We started from a nanobody that sat with all three CDR loops against its target, a DUF6894 domain-containing protein from Methylorubrum, possibly just one domain of it. Structures and outcomes alike were computed rather than measured, so every effect on binding is a judgment drawn from a predicted interface.

The target's sequence was: MPRYFFDVEDGDRTVDEVGMELEGPRAAAVEAMKTLLEIGRFEVVIKDERRLTGVVRDESGKSVYRTEMAIEADWIINDGQARVPA

The starting nanobody's sequence was: QVQLVESGGGLVQAGGSLRLSCTASGRGFSVIQMAWFRQAPGKEREFLATVKWSSKSPYYMDSVKGRFTISRDKGKNTVYLQMDSLKPEDTAVYYCTALARPERISFYWGQGTQVTVSS

Folding the sequences together gives this model.
Amino acid sequence: MPRYFFDVEDGDRTVDEVGMELEGPRAAAVEAMKTLLEIGRFEVVIKDERRLTGVVRDESGKSVYRTEMAIEADWIINDGQARVPA
Amino acid sequence: QVQLVESGGGLVQAGGSLRLSCTASGRGFSVIQMAWFRQAPGKEREFLATVKWSSKSPYYMDSVKGRFTISRDKGKNTVYLQMDSLKPEDTAVYYCTALARPERISFYWGQGTQVTVSS
């Protein structure tokens, strides 16, 4: 089976040097999206805002798929009343 | 199928230091990010520090910044937590976690190692 590599960017680049054997590019696209979702699950306790980019490379080193995930969150603060919760 | 084993916990006097280690083992896996958490009795689990595997970029919670240092050794699949200037409030079970990809991406957790800081 072909091997695909799953790089992630979030201000820094994390290069996948191991990769995964998958049946084809559609399976690799799904794995890339799952990768970003799991990183987001992990980081939700750390940051209020996240922007993650995933890039799939094939065995030749060519980028074949890109996906992005963004979470934007704000407290709703009414004038003269609310504080950001602790 | 990734297994994490923490070590390095123990009893230490306030002001002292400990170095925790966590080694990932298994077949055909890649690590994306590793982190340390702790849980004191009766309290919620607290995130402490994380490091991305490829880039070495660490991130720390304010409660431990300047006292704790996270580092990693890719050749040994090991993450470390150097804990300096320990306080009795640091007493907890310390857990290592990894975001890794064997057959599917998932969080993997260690069993925890006890750290006790006596005053």
């Amino acid at each position: 089976m072909p091997r695909y590599f799953f790089d992630v960017e979030d201000g820094d680049r994390t290069v996948d040097e191991v990769g995964m054997e998958l049946e084809g590019p559609r399976a690799a696209a799904v794995e890339a999206m799952k990768t970003l979702l799991e990183i987001g699950r992990f980081e939700v306790v750390i940051k209020d805002e996240r922007r993650l980019t995933g890039v799939v490379r094939d065995e030749s080193g060519k980028s074949v798929y890109r996906t992005e995930m963004a979470i934007e969150a704000d407290w709703i603060i009414n004038d003269g009343q609310a504080r950001v919760p602790a | 199928q990734v297994q994490l084993v923490e070590s390095g916990g123990g009893l230490v006097q306030a002001g002292g230091s400990l170095r925790l280690s966590c080694t990932a083992s298994g077949r055909g896996f890649s690590v994306i990010q590793m982190a340390w958490f702790r849980q004191a009795p009766g309290k919620e689990r607290e995130f402490l520090a994380t490091v991305k595997w490829s880039s070495k970029s660490p991130y720390y919670m304010d409660s431990v910044k300047g006292r704790f240092t996270i580092s990693r050794d890719k050749g040994k699949n090991t993450v470390y937590l150097q804990m300096d200037s320990l306080k009795p409030e640091d007493t907890a079970v310390y857990y290592c976690t990894a975001l890794a990809r064997p057959e599917r991406i998932s969080f993997y957790w260690g069993q925890g190692t006890q750290v006790t800081v006596s005053s």

Numbering runs sequentially along each chain, without an antibody scheme. CDR3 lay against a target helix, CDR1 and CDR2 reached a loop rich in acidic residues, and several nanobody side chains gathered around the target's Phe42. Each variant was built on, and compared with, the best design so far, the incumbent.

The first variant put glutamate in place of Leu99 and threonine in place of Ile105, both in CDR3. The leucine had rested on the target's Glu38 and Ile39, the isoleucine on its Lys34, Thr35 and Glu38. Predicted binding was weaker, and no reliable pose emerged. Less hydrophobic cover on the helix, or a negative charge near Glu38, could have been responsible.

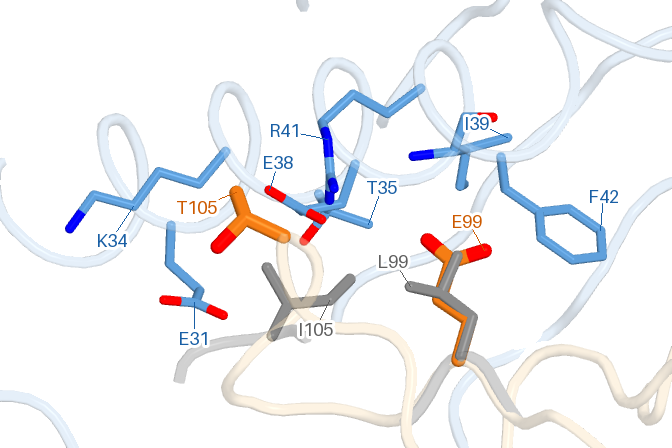
Glutamate at 99 and threonine at 105 are laid onto the earlier pose near target Thr35, Glu38 and Ile39, with old side chains gray, new ones orange and target residues blue. These views use one predicted model apiece and draw its polar contacts as dashes; the text follows the consensus of the predictions, so the two can differ.

Next came lysine in place of Leu99, at that same helix contact, with alanine in place of CDR2's Ser54, which had touched the target's Thr14. This pair came out behind in the prediction. Its placement was uncertain, but one possibility is that a charge suited the spot beside Ile39 poorly, even a charge complementary to Glu38.

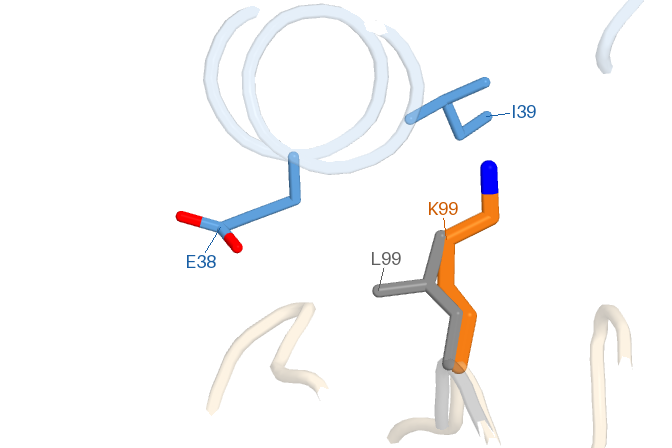
Lysine in place of Leu99 is laid onto the earlier pose beside target Glu38 and Ile39.

Then we had phenylalanine in place of Leu99, plus leucine in place of CDR2's Thr50, a neighbor of the target's Phe42. These substitutions were predicted to weaken binding, and left the pose unsettled. Both added hydrophobic bulk, so crowding was plausible, though neither could be blamed alone.

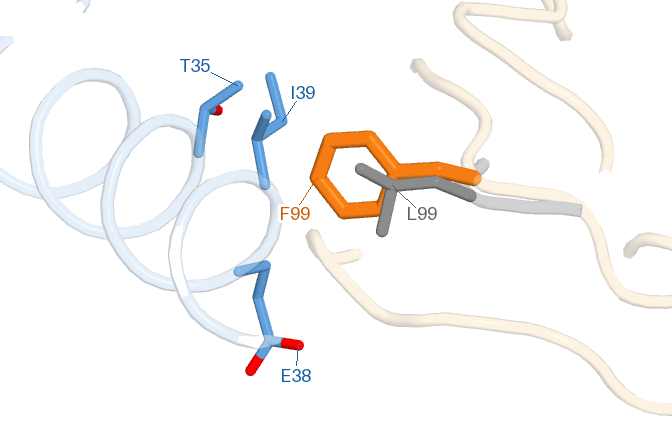
Phenylalanine in place of Leu99 is shown with target Thr35, Glu38 and Ile39.

Another variant had glutamate in place of Ser55, arginine in place of Ser57 and histidine in place of Thr97. In CDR2, Ser55 had touched the target's Asp12 and Ser57 had hydrogen-bonded to it, while CDR3's Thr97 only grazed the target's Phe42. Predicted binding weakened, with no dependable pose. The glutamate may have repelled Asp12, or the larger side chains may not have fitted.

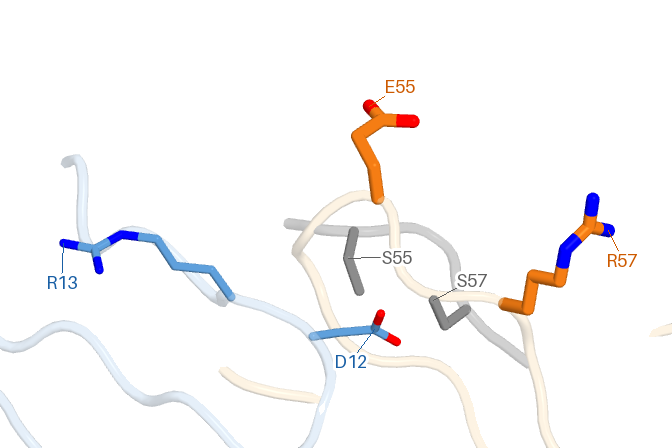
Glutamate at 55 and arginine at 57 are laid onto the earlier pose near target Asp12 and Arg13.

Within CDR3, we saw methionine in place of Arg101 and isoleucine in place of Phe107. The arginine had formed salt bridges with the target's Asp16 and Glu31, hydrogen-bonded to its Thr35 and leaned on its Phe6 and Met20. The phenylalanine had covered the target's Arg41 and Phe42. The prediction came out about level, so the incumbent stayed. Met101 lay against Phe6 and Asp16, and Ile107 still reached Phe42. New hydrogen bonds from the nanobody's Ser54 and Ser55 to the target loop may have offset the lost salt bridges.

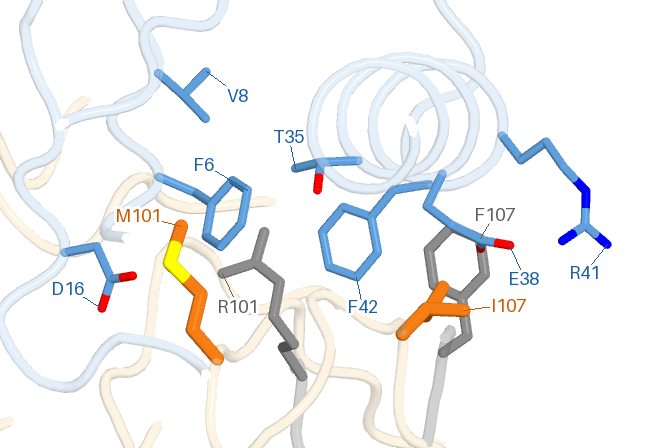
Methionine at 101 and isoleucine at 107 appear with target Phe6, Asp16, Arg41 and Phe42.

Back in CDR2, threonine went in place of Ser57, the hydrogen-bond partner of the target's Asp12, and alanine in place of Tyr59, which had rested on the target's Ile46. Predicted binding was essentially unchanged. Threonine's hydroxyl preserved the hydrogen bond, while alanine made no lasting contact, suggesting that the tyrosine ring had contributed little.

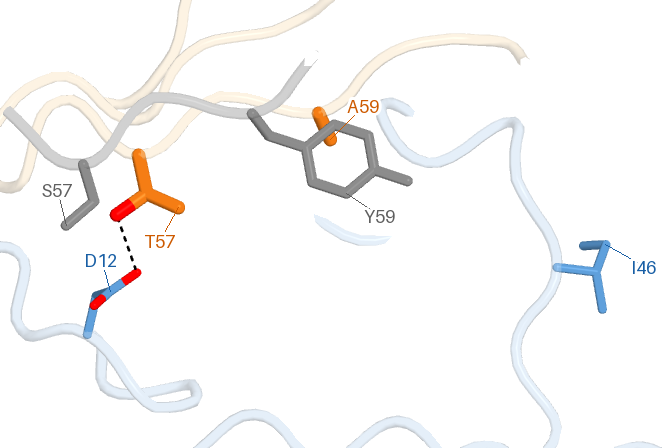
Threonine at 57 and alanine at 59 are shown with target Asp12 and Ile46.

Asparagine in place of Tyr59 then changed that Ile46 contact by itself. It came out neither ahead nor behind in the prediction, and was not kept. The asparagine still touched Ile46, and the framework's Phe47 picked up the target's Val45. An aromatic ring again seemed dispensable here.

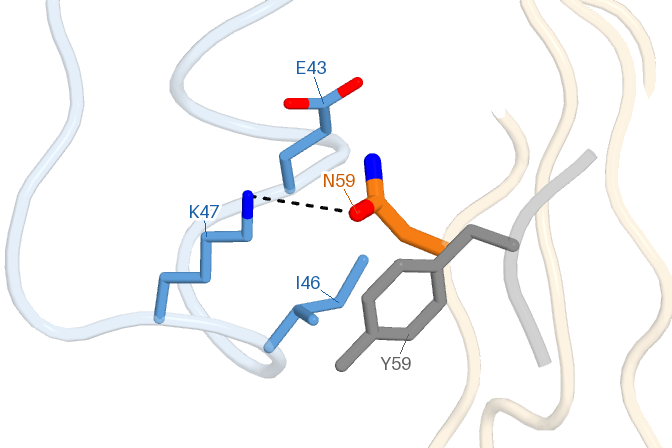
Asparagine in place of Tyr59 appears with target Glu43, Ile46 and Lys47.

Another single substitution put leucine in place of Phe107, over the target's Arg41 and Phe42. Predicted binding was weaker, and the nanobody found no convincing position. Isoleucine had been tolerated here alongside another substitution, so side-chain shape may have mattered, but no contacts were available to explain the difference.

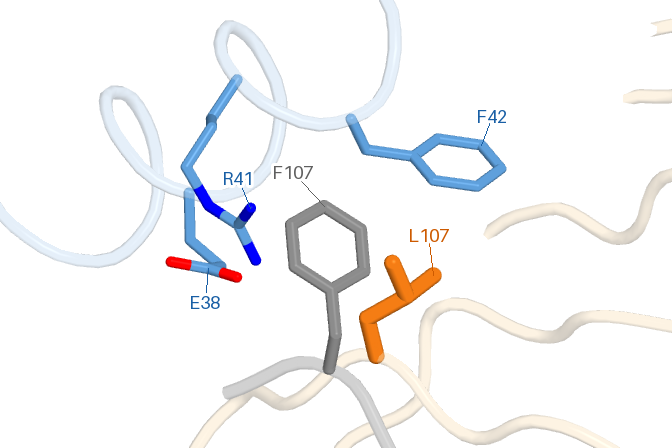
Leucine in place of Phe107 is shown with target Glu38, Arg41 and Phe42.

The next variant combined valine in place of Ser30 and alanine in place of Ile32, both in CDR1, with lysine in place of CDR3's Ser106. Ser30 had touched the target's Val18, Ile32 had brushed its Thr14, Thr35 and Ile39, and Ser106 had no regular partner. The combination fell behind in the prediction, without a trustworthy pose. Losing a hydroxyl at 30 or bulk at 32 might have loosened CDR1.

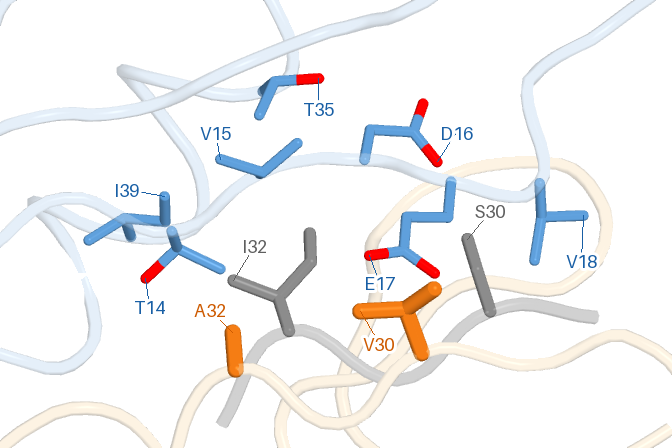
Valine at 30 and alanine at 32 appear with target Thr14, Asp16, Val18 and Ile39.

Staying with CDR1, we had tyrosine in place of that lightly engaged Ile32, and threonine in place of Gly28, which had made no consistent contact. The pair was predicted to strengthen binding and became the incumbent. Tyr32 lay against the target's Val8 and Thr14 and hydrogen-bonded to the backbone of its Phe6. Thr28 met the target's Val18, and the nanobody's Ser30 gained a hydrogen bond to Asp16. Tyrosine's long ring and polar tip probably filled space that isoleucine had left open, though the credit belonged to the pair.

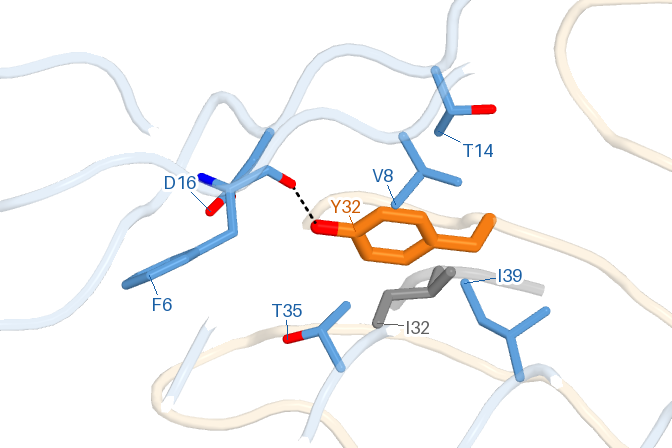
Tyrosine in place of Ile32 is shown with target Phe6, Val8 and Thr14.

On this new incumbent came tryptophan in place of Tyr32, at the contact with target Phe6, Val8 and Thr14, and serine in place of Val31, which had skimmed Thr14. Predicted binding dropped, and the pose became uncertain. Tryptophan is broader and lacks tyrosine's hydroxyl, so it may have matched the site poorly, although the serine could also have contributed.

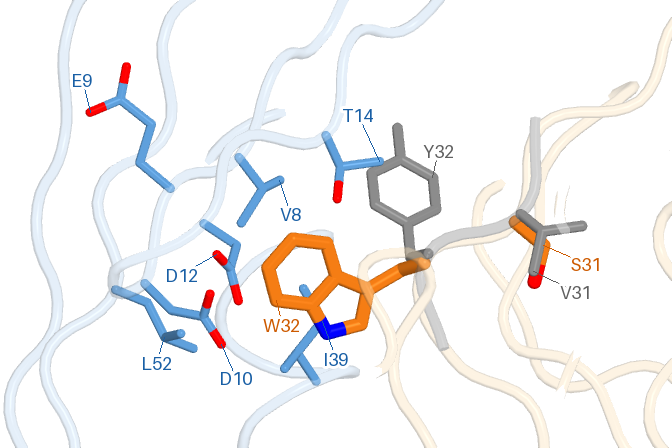
Tryptophan at 32 and serine at 31 appear with target Val8, Thr14 and Ile39.

Then valine went in place of Tyr32, and asparagine in place of Arg101, the salt-bridge partner of the target's Asp16 and Glu31. Both old residues had also touched the target's Phe6. This variant came out far behind in the prediction, with no credible pose. Shortening both side chains probably left that part of the target beyond the reach of either loop.

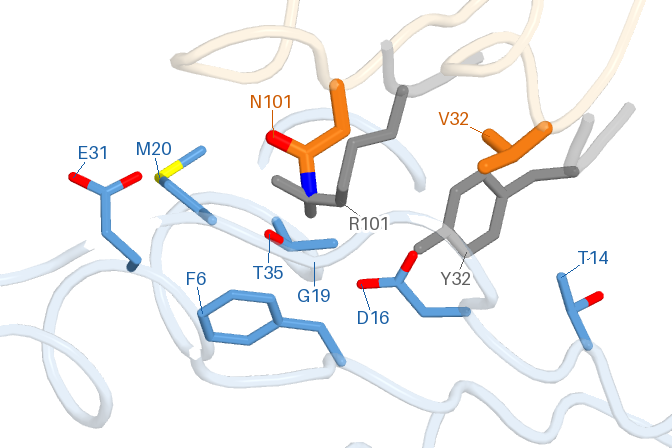
Asparagine at 101 and valine at 32 are shown with target Phe6, Asp16, Glu31 and Thr35.

Lysine in place of Arg101 kept a positive charge at the same acidic site. Predicted binding held about steady, and the arginine stayed. Lys101 retained the Asp16 salt bridge and the Phe6 contact, and hydrogen-bonded to the backbone of the target's Gly19. The nanobody's Arg104 took over pairing with Glu31, which may explain the even result.

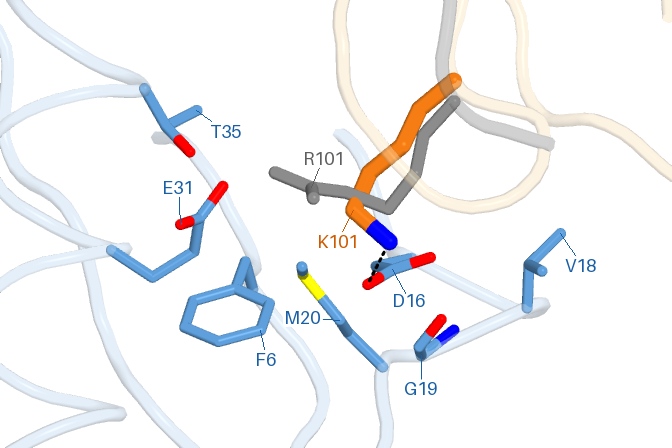
Lysine in place of Arg101 appears with target Phe6, Asp16, Gly19 and Glu31.

Next was threonine in place of Ser30, which by now hydrogen-bonded to the target's Asp16 and the backbone of its Glu17. Predicted binding was much stronger, and this became the incumbent. Thr30 kept both hydrogen bonds and also pressed against Asp16, while the nanobody's Tyr32, Gln33 and Lys52 all gained contact with the target's Ile39. One added methyl group was the whole change. Its branching may have steadied CDR1 and seated the neighboring residues more closely.

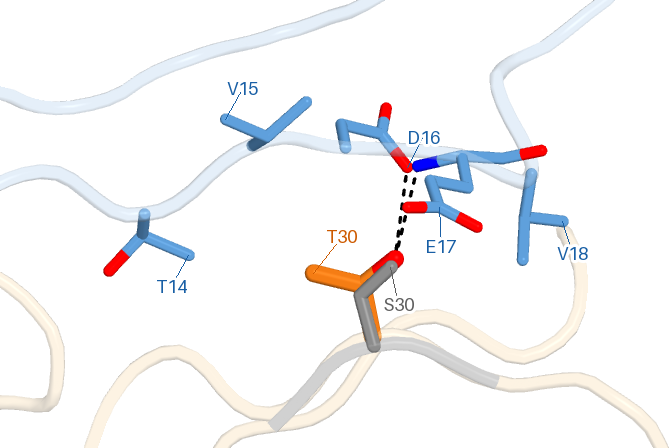
Threonine in place of Ser30 is shown with target Asp16, Glu17 and Val18.

We then had isoleucine in place of Phe29, asparagine in place of Tyr59 and threonine in place of Phe107. CDR1's Phe29 had just grazed the target's Val18. Tyr59 now lay along the target's Phe42, Glu43 and Val44, hydrogen-bonding to the Val44 backbone, and Phe107 covered its Glu38, Arg41 and Phe42. The trio came out ahead in the prediction, and all three were carried forward. Asn59 hydrogen-bonded to Glu43 and touched Val45, Thr107 kept Phe42, and Ile29 remained marginal. The framework's Phe47 traded Phe42 for Val44 and Val45. Smaller side chains may have let this edge settle differently, but asparagine alone had earlier made no difference, and no single substitution could claim the gain.

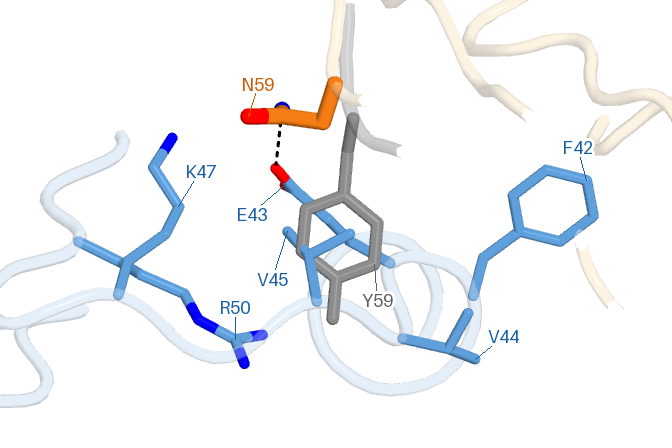
Asparagine in place of Tyr59 appears with target Phe42, Glu43, Val44 and Val45.

The following variant put alanine in place of Thr30 and leucine in place of Tyr32. These residues had hydrogen-bonded to the target at Asp16, Glu17 and Phe6, and the tyrosine had spanned its Val8, Thr14, Thr35 and Ile39. The prediction was for far weaker binding. The pose shifted, leaving Ala30 against Val18 and Leu32 scarcely reaching Thr35, and the nanobody's Lys52 lost its salt bridge to Glu43. Removing both hydroxyls and the ring apparently cost CDR1 its anchorage.

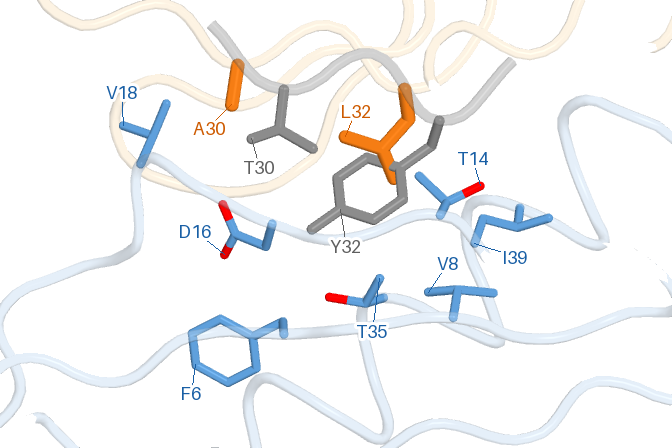
Leucine at 32 and alanine at 30 are shown with target Phe6, Asp16, Val18 and Thr35.

Another combination had lysine in place of Gln33, methionine in place of Thr97 and tryptophan in place of Glu103. CDR1's Gln33 and CDR3's Thr97 had both touched the target's Phe42, while Glu103 had brushed its Val18, Gly19 and Met20. Predicted binding fell sharply. Lys33 did gain a salt bridge to Glu43 and hydrogen bonds to the backbones of Ile39 and Arg41, and Met97 kept Phe42, while Trp103 hardly met Met20. But the nanobody's residues 33 and 35 both lost Phe42. Disturbed packing there was a possible cause, though the contacts did not explain so large a drop.

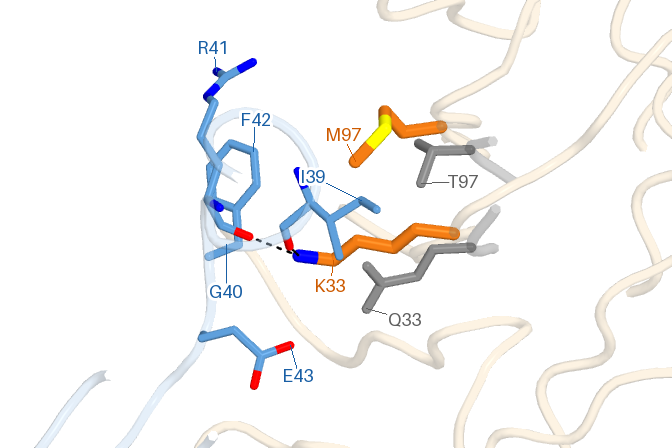
Lysine at 33 and methionine at 97 appear with target Ile39, Arg41, Phe42 and Glu43.

Then came threonine in place of Ser54, phenylalanine in place of Leu99 and lysine in place of Arg101. Ser54 had nestled against the target's Val8 and Glu9, its backbone hydrogen-bonding to Asp10, Asp12 and Thr14. Leu99 had touched the target's Glu38, Ile39 and Phe42, and Arg101 had bridged its Asp16 and Glu31. This variant landed well behind in the prediction. Thr54 stayed against the loop but lost the hydrogen bonds, Phe99 traded Phe42 for Thr35, and Lys101 kept only the Asp16 salt bridge. Since lysine alone had been tolerated earlier, suspicion fell mainly on the added bulk at 54 and 99.

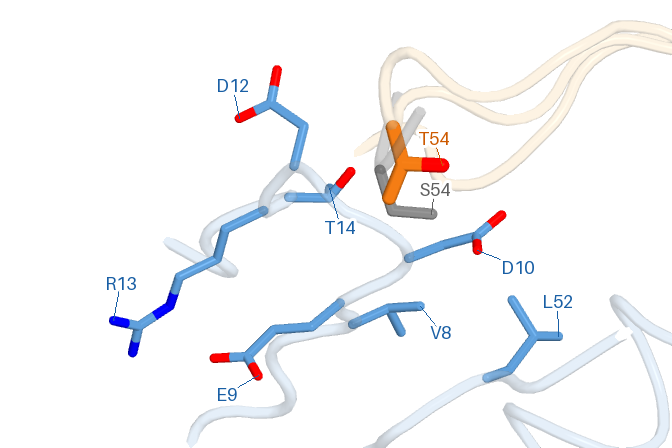
Threonine in place of Ser54 is shown with target Val8, Glu9, Asp10, Asp12 and Thr14.

The best design overall therefore carried Thr28, Ile29, Thr30, Tyr32, Asn59 and Thr107. Its interface was confidently modelled, and its predicted binding was far stronger than at the start.

Its sequence was: QVQLVESGGGLVQAGGSLRLSCTASGRTITVYQMAWFRQAPGKEREFLATVKWSSKSPNYMDSVKGRFTISRDKGKNTVYLQMDSLKPEDTAVYYCTALARPERISTYWGQGTQVTVSS

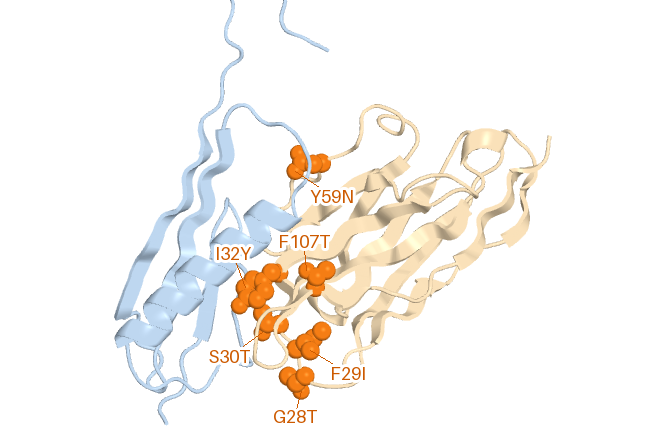
The final complex shows the target in pale blue and the nanobody in pale orange, with side chains that differ from the start as orange spheres.

So what did this target want? Above all, the predictions favored a well-anchored CDR1. That meant threonine at 30, bonding to the target's Asp16 and Glu17, the only gain traced to a single substitution. It also meant tyrosine at 32, lying between the target's strand and helix and reaching the Phe6 backbone. Along the helix they favored medium-sized hydrophobic side chains, Leu99 and Ile105, with Gln33, Ala35, Thr97 and Thr107 around the target's Phe42.

Against the acidic surface, the favored design placed a small Ser54 for backbone hydrogen bonds, Lys52 between the target's Asp10 and Glu43, and framework Arg72 and Lys74 beside its Asp12. Position 101 seemed to need length more than arginine specifically, and neither 59 nor 107 needed a ring.

The predictions argued against leucine at 107 and, with the caution that these came in combinations, against removing the hydroxyl at 30, replacing Tyr32, putting a charge or a ring at 99, and crowding the residues that met Phe42 or the Asp12 loop.